Substitutions in a minibinder designed against the Nudix hydrolase NudL

Target, the Nudix hydrolase NudL from Actinomycetota: MLVPLYVQDGRLHAVFTKRGEDLRRHPGEISFPGGRQDDDESDLRLTALREAEEEIGLPREAVQLVGALQPTPTIATNYAVYPFVGLIDPGRQWTLSAREVAAVLELSLHDLRAGYQRKRLLRRGVPFRTDVYIVGDHLIWGATARMLSDLLERIHPLLDDEGAG

Starting design of the 70-residue minibinder: RRRRRRRRIELLAFLLLKYEEAKRRYKNPRDRRRVVERLIKFVRDEVDPGSDLYREAAEMLRRMMEDVNQ

Computed backbone of the complex, before any changes:
Amino acid sequence: MLVPLYVQDGRLHAVFTKRGEDLRRHPGEISFPGGRQDDDESDLRLTALREAEEEIGLPREAVQLVGALQPTPTIATNYAVYPFVGLIDPGRQWTLSAREVAAVLELSLHDLRAGYQRKRLLRRGVPFRTDVYIVGDHLIWGATARMLSDLLERIHPLLDDEGAG
Amino acid sequence: RRRRRRRRIELLAFLLLKYEEAKRRYKNPRDRRRVVERLIKFVRDEVDPGSDLYREAAEMLRRMMEDVNQ
């Protein structure tokens, strides 16, 4: 999984995908690009770059990998998601996969941090409390919210000073 | 200018993210120190030593070196 970051107007932004509503699994869910990795035997960084390129048209050579976030376990499988952080240039146009990605979301980390809540959600009628991020009409939760929390904790010194100019 | 501010944020984000990844990837303080030393060299090679950016980067790297040496 790739976590693309860029700087625009003095603020860090992250790139997310929103899944199509007609997919069988996780319809409409917001995640980082390249989240299709199921194989744990290969170089996961190269796989994350390849899958992001396939999903949103981000060329591998346009990404400067700078680190990894904590592996995030999934309840549905015995696998962890391995998020890799990459720096890119702002202002890219995206080429979307019609089967998997309905939209690309470009959200500032400042707005995401301000949108943090602990919230009660319903999943098939069952209530549960979880950490979420809300920006406008976009709800980020689950594994994506956990990875985002890890990112925000690591870089919070830059976010505290973004408005100082 | 705005171009200078963009470069500042990109460099400082790069340094922070590289160090945080090193702390989680390497258990041995010697290996963590090697990463910080490479970042120091990178800043010396790429940033004008008389600039405000150099001063900020150097201060961040100094704190990283202190953290590694604990």

All structures and effects described here were obtained by computation and were not measured experimentally.

Candidate 1 changed lysine 18 to glutamine in the binder's first helix and was predicted to be neutral for binding. Lys18 had packed against target Val66. The variant could not be placed confidently, so any glutamine contacts were unknown, and the starting design remained the parent sequence.

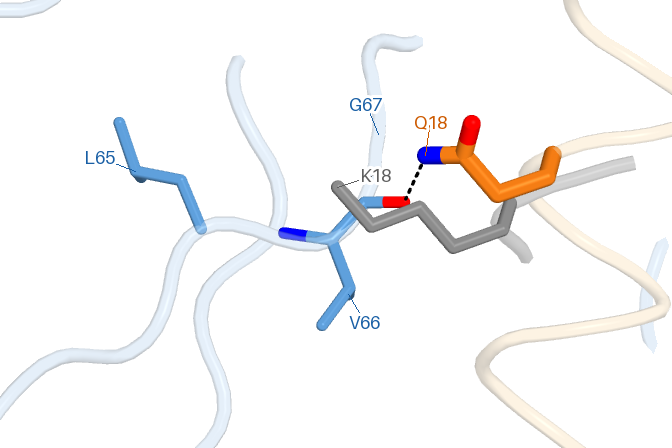
Lysine 18 to glutamine beside target Leu65, Val66 and Gly67, with the old side chain in gray, the new one in orange and target residues in blue. Dashes in these pictures mark polar contacts in a single prediction; some don't hold up in repeat predictions, and the text doesn't count them.

Candidate 2, leucine 16 to aspartate, looked like a worse binder than the parent sequence in the model. Leu16 had rested on Leu158 in a target helix. No reliable pose emerged, but a carboxylate would presumably be a poor partner for that nonpolar side chain.

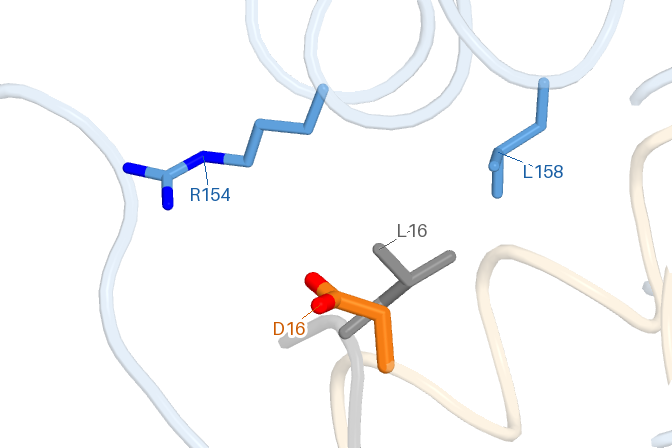
Leucine 16 to aspartate, with target Arg154 and Leu158.

In candidate 3, leucine 16 to valine probably lowered predicted affinity. The pose was again uncertain. Valine is nonpolar but shorter and less suited to a helix, so hydrophobicity alone appeared insufficient to replace leucine against target Leu158.

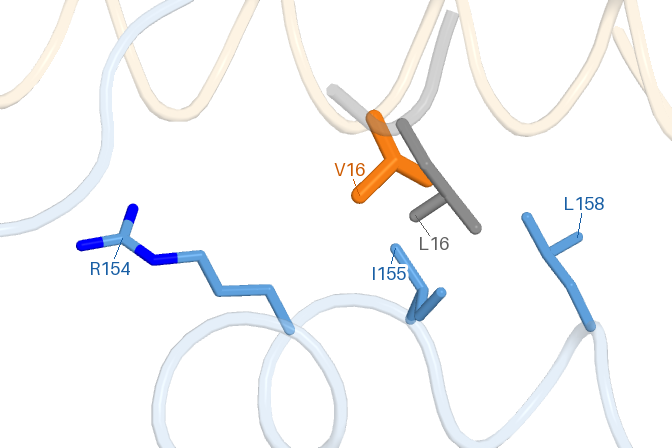
Leucine 16 to valine, with target Arg154, Ile155 and Leu158.

Candidate 4 changed arginine 5 to tyrosine and was computed to destabilize binding. Arg5 had only grazed target loop residues Gly10 and Gly165, and the variant had no dependable pose. These faint contacts did not explain the loss.

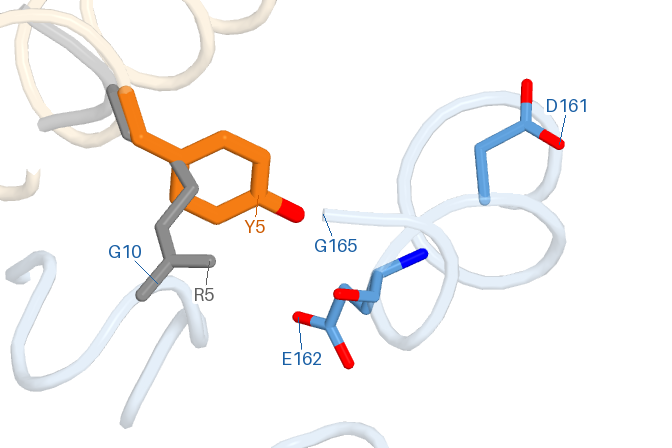
Arginine 5 to tyrosine, overlaid on the earlier pose, with target Gly10, Asp161, Glu162 and Gly165.

Candidate 5, glutamate 21 to aspartate, was modelled as a better binder than the parent sequence. Glu21 had packed against Gly67 and Ala68 in a target strand, whereas Asp21 packed against Gly67 alone. The shorter side chain may have fitted more easily beside the strand, although the contacts offered no clear explanation. This candidate became the parent sequence.

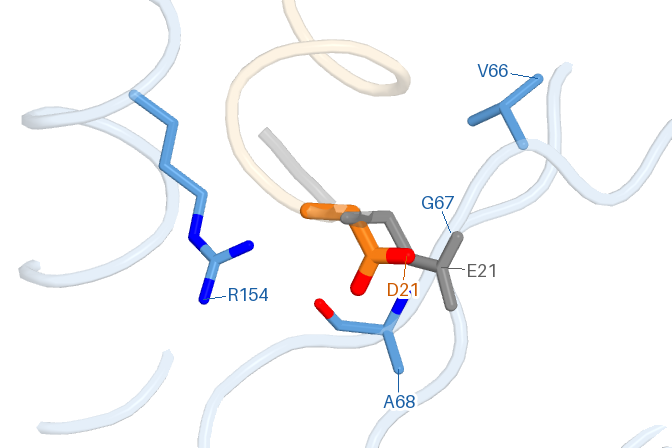
Glutamate 21 to aspartate, with target Val66, Gly67, Ala68 and Arg154.

According to the model, arginine 6 to phenylalanine in candidate 6 probably reduced affinity sharply. Arg6 had lain against target Val7 and Pro90. The variant's placement was unresolved, but a rigid, uncharged ring may have been unable to replace a flexible cation near target Asp89.

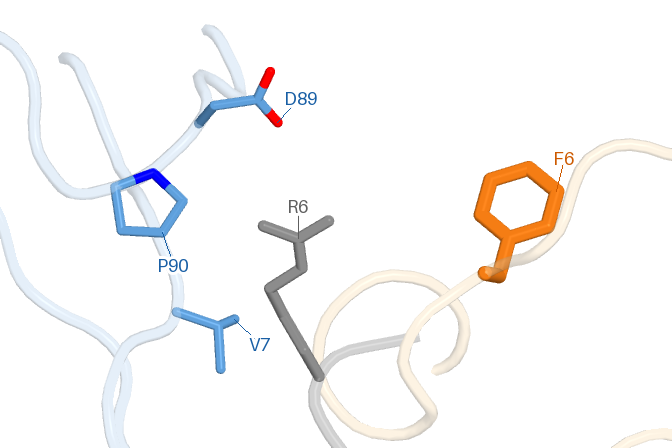
Arginine 6 to phenylalanine, overlaid on the earlier pose, with target Val7, Asp89 and Pro90.

Candidate 7 changed leucine 17 to tryptophan and was predicted to be strongly destabilizing for binding. Leu17 had contacted both Val66 in a target strand and Ile155 in a target helix. No trustworthy pose was obtained, and the indole was plausibly too bulky for the space between them.

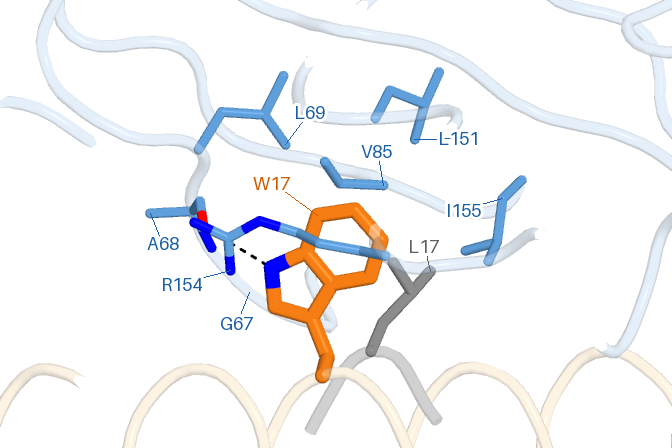
Leucine 17 to tryptophan, with target Gly67, Ala68, Val85, Leu151 and Ile155.

Candidate 8, glutamate 20 to aspartate, appeared in the model to bind far less well than the parent sequence. Glu20 had packed along target Arg154. The variant could not be positioned reliably, but because the charge was conserved, the loss suggested that side-chain reach mattered.

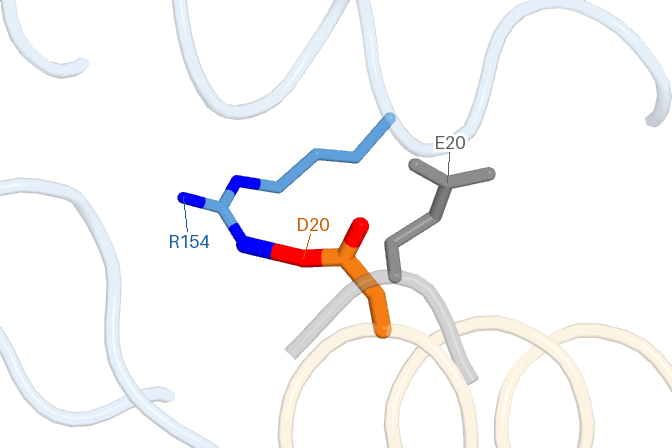
Glutamate 20 to aspartate, with target Arg154.

In candidate 9, glutamate 20 to arginine probably caused a large drop in computed affinity. This pose was also uncertain. Arginine had ample length, but it would have brought a positive charge up to target Arg154, making repulsion a likely cause.

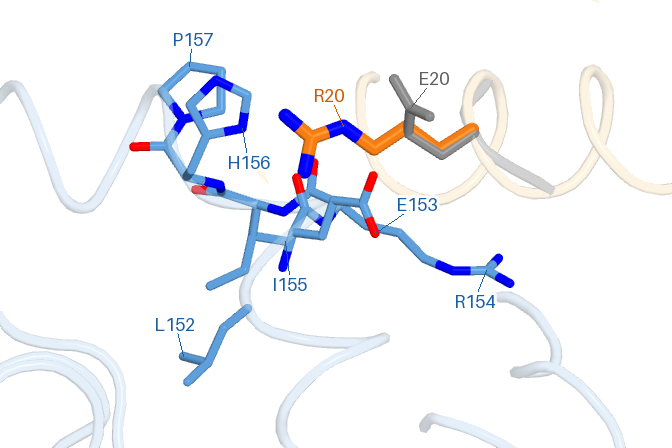
Glutamate 20 to arginine, overlaid on the earlier pose, with target Glu153, Arg154, Ile155 and Pro157.

Candidate 10 combined alanine 13 to tryptophan with lysine 18 to leucine, and the predicted verdict was a marked destabilization of binding. Ala13 had lightly touched target Leu12 and Leu158, while Lys18 had packed on target Val66. Crowding by the tryptophan was conceivable, but no convincing pose was found and neither substitution was tested alone.

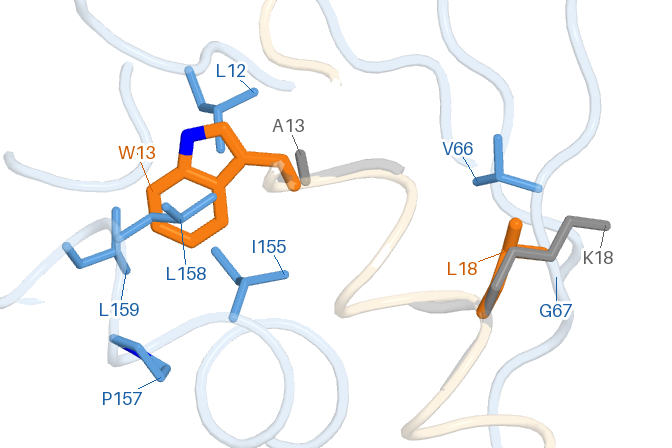
Alanine 13 to tryptophan and lysine 18 to leucine, overlaid on the earlier pose, with target Leu12, Val66, Ile155 and Leu158.

Candidate 11, glutamate 10 to serine, was modelled as a much poorer binder than the parent sequence. Glu10 had packed on target Val7 while lying near the like charge of target Asp89. The variant's pose was indeterminate. Lost packing or serine's lower helix propensity may have outweighed any relief from repulsion.

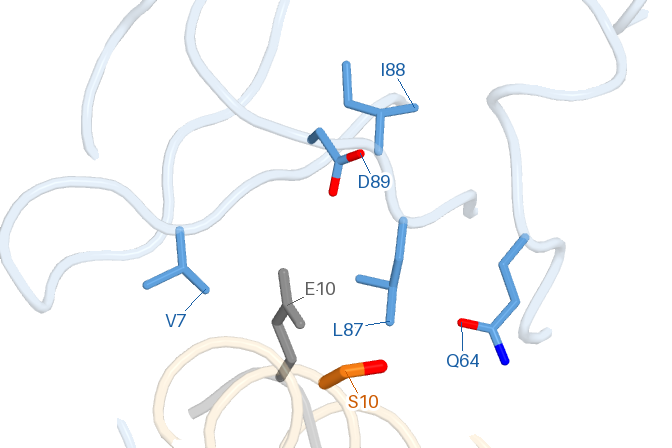
Glutamate 10 to serine, overlaid on the earlier pose, with target Val7, Leu87 and Asp89.

By the calculation, arginine 8 to tyrosine in candidate 12 probably weakened affinity greatly. Arg8 had formed a salt bridge with target Asp161. No firm pose was available for the variant, but neutral tyrosine could not have kept that ion pair, which may account for the loss.

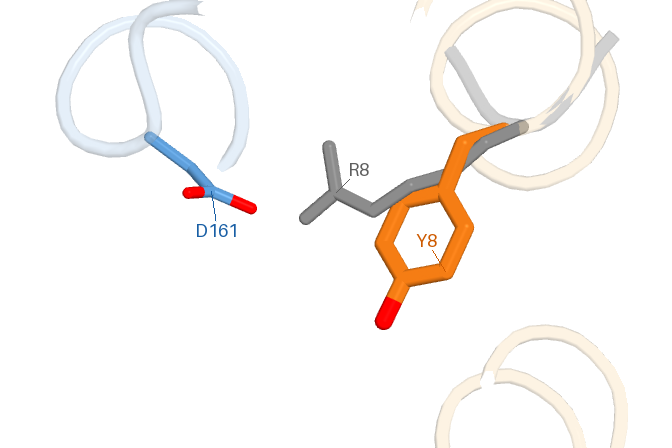
Arginine 8 to tyrosine, with target Asp161.

Candidate 13 changed arginine 24 to aspartate and was predicted to stabilize binding. Arg24 had packed against target Arg154, placing like charges together, whereas Asp24 formed a salt bridge with it. Target Arg154 also gained packing from binder Leu17 and a backbone hydrogen bond with binder Glu20. Turning repulsion into attraction probably let the helix settle against this residue. The candidate became the parent sequence.

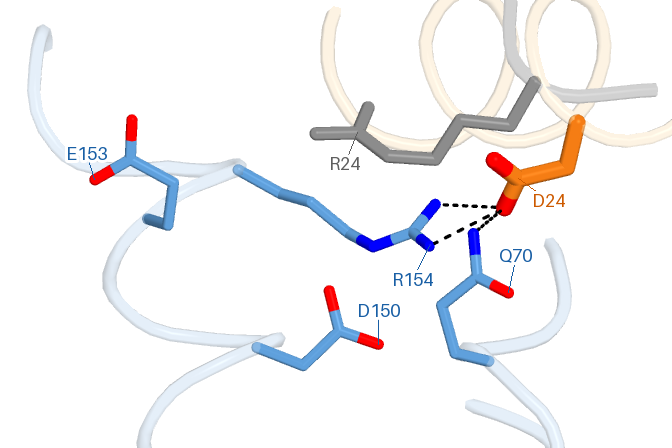
Arginine 24 to aspartate, with target Gln70, Asp150, Glu153 and Arg154.

Candidate 14, pairing isoleucine 9 to leucine with phenylalanine 14 to tyrosine, looked in the model like a better binder than the parent sequence. Leu9 kept the contacts of Ile9 with target Val7 and Gly10 but exchanged target Leu12 for Arg11. Phe14 had packed on target Val66, and Tyr14 also reached target Gln64 and Leu87. Either the reshaped aliphatic contact or the broader aromatic one could have helped, and both substitutions were carried forward.

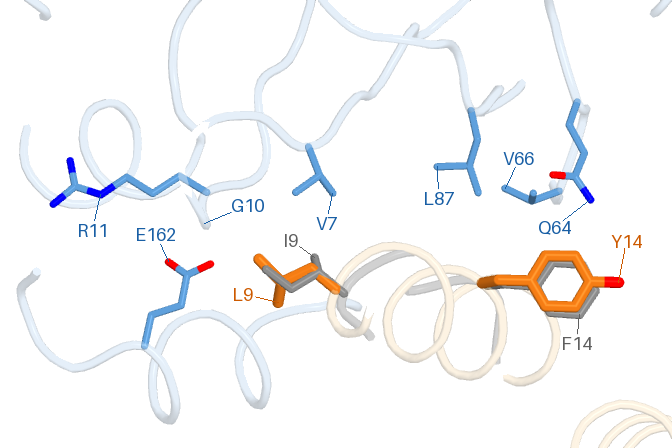
Isoleucine 9 to leucine and phenylalanine 14 to tyrosine, with target Val7, Gly10, Arg11, Gln64, Val66 and Leu87.

In candidate 15, glutamate 10 to leucine together with aspartate 24 to serine probably lowered predicted affinity by a wide margin. Leu10 retained packing on target Val7 and removed the like-charge pairing with target Asp89. Ser24, however, only brushed target Arg154, lacking both the salt bridge Asp24 had made there and its hydrogen bond to target Gln70. Those losses were a plausible cause, although the substitutions were not separated.

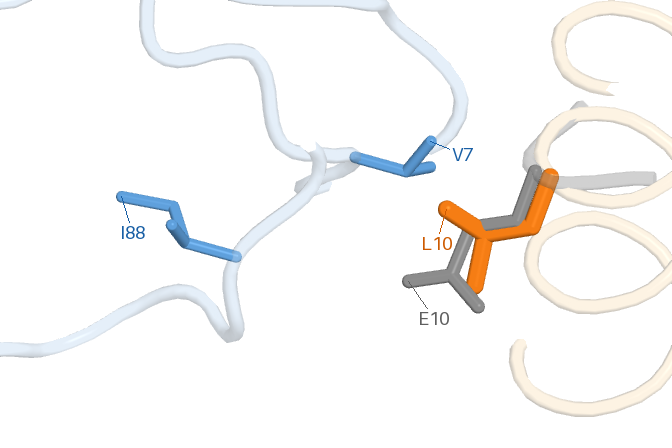
Glutamate 10 to leucine, with target Val7 and Ile88.

Candidate 16 changed leucine 9 to histidine and was computed to be strongly destabilizing for binding. His9 still packed on target Val7 and Gly10, hydrogen-bonded to the Gly10 backbone, and traded target Arg11 for Leu158 and Glu162. Meanwhile, binder Leu16 lost its contact with target Leu158. The polar ring may thus have made its new contacts at the expense of nonpolar packing.

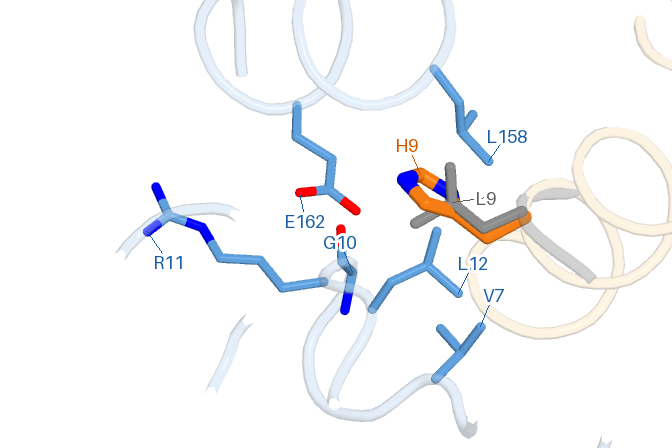
Leucine 9 to histidine, with target Val7, Gly10, Arg11, Leu158 and Glu162.

Candidate 17, glutamate 20 to tyrosine, was expected to bind better than the parent sequence. Tyr20 preserved the packing and backbone hydrogen bond with target Arg154, and binder Leu16 gained contact with target Ile155. An aromatic ring can lie favorably along an arginine. Together with the aspartate and arginine variants, this suggested that the position needed reach without positive charge, and that an acid was dispensable, at least with Asp24 present. The candidate became the parent sequence.

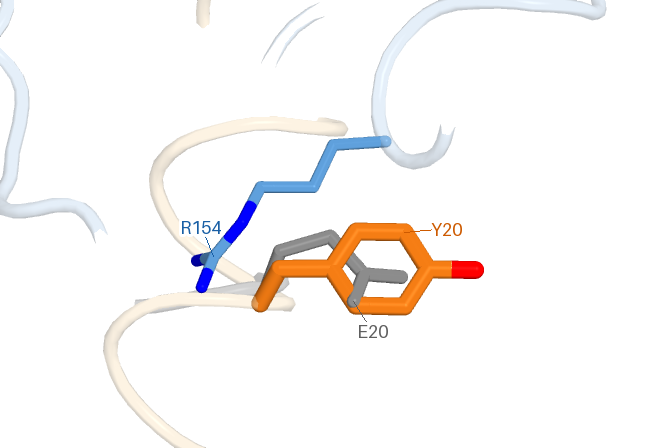
Glutamate 20 to tyrosine, with target Arg154.

In the model, aspartate 67 to glutamate in candidate 18 probably left affinity unchanged. This position in the binder's third helix made no persistent target contact with either side chain, consistent with the neutral result. The parent sequence was retained.

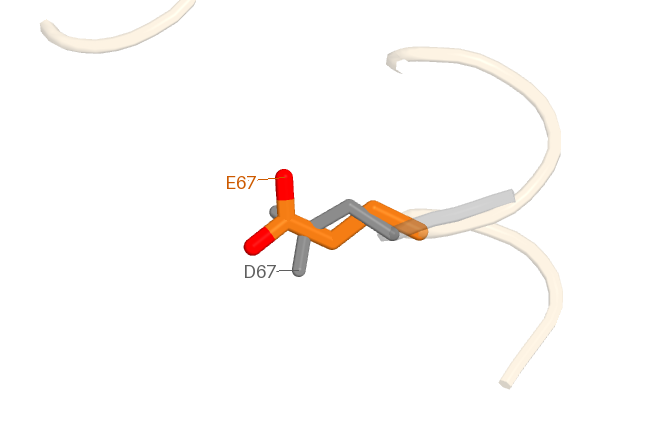
Aspartate 67 to glutamate, with no target residue near enough to be drawn.

Candidate 19 combined leucine 9 to valine with leucine 16 to phenylalanine and was predicted to destabilize binding severely. Leu9 had packed on target Val7, Gly10 and Arg11, and Leu16 on target Ile155 and Leu158. Shortening one side chain and enlarging the other may have spoiled the fit, but the pose was uncertain and their separate effects were unknown.

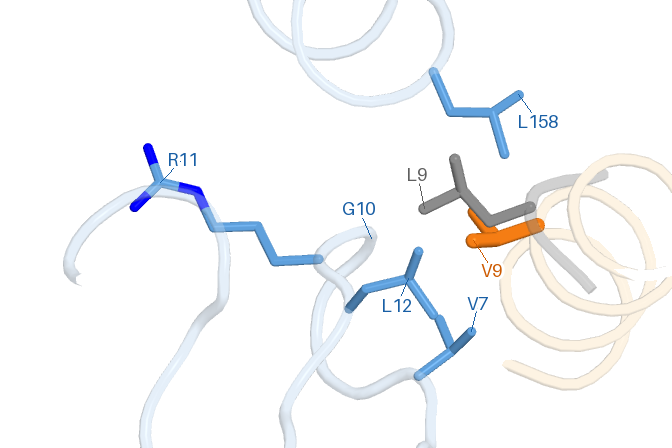
Leucine 9 to valine, with target Val7, Gly10, Arg11, Leu12 and Leu158.

The best design overall was candidate 17, which carried Leu9, Tyr14, Tyr20, Asp21 and Asp24. Its interface was modelled with confidence, and it was predicted to bind far better than the starting design.

Final sequence: RRRRRRRRLELLAYLLLKYYDAKDRYKNPRDRRRVVERLIKFVRDEVDPGSDLYREAAEMLRRMMEDVNQ

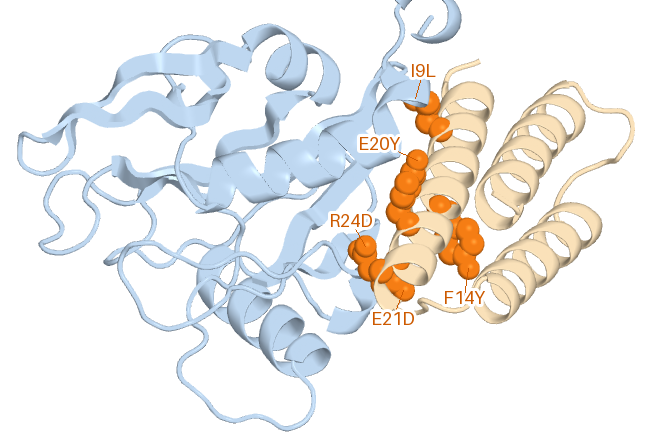
The final complex, with the target in pale blue, the binder in pale orange and side chains differing from the starting design as orange spheres.

Overall, the predictions favored a single binder helix presenting medium-sized aliphatic side chains to the nonpolar surface of NudL. Binder Leu16 covered target Ile155 and Leu158, and binder Leu17 spanned target Val66, Arg154 and Ile155, supported by binder Leu12 on target Leu158 and binder Ala13 on target Leu12. Leu9 on target Val7, Gly10 and Arg11 and Tyr14 on target Val66 were favored as a pair. Around target Arg154, the predictions favored an aromatic residue at binder position 20 and an acid at position 24, which also hydrogen-bonded to target Gln70. A short acid was preferred at position 21, where Asp21 hydrogen-bonded to the backbone of target Ala68 in the final model.

The predictions also favored keeping binder Arg5, Arg6, Arg8 and Glu10. Arg6 formed a salt bridge with target Asp89 in the final model, and Glu10 packed on target Val7 despite its own proximity to Asp89. They disfavored positive charge facing target Arg154, aspartate at binder position 20, aspartate or valine at 16, tryptophan at 17, histidine at 9, serine at 10, and the aromatic replacements tried at 5, 6 and 8.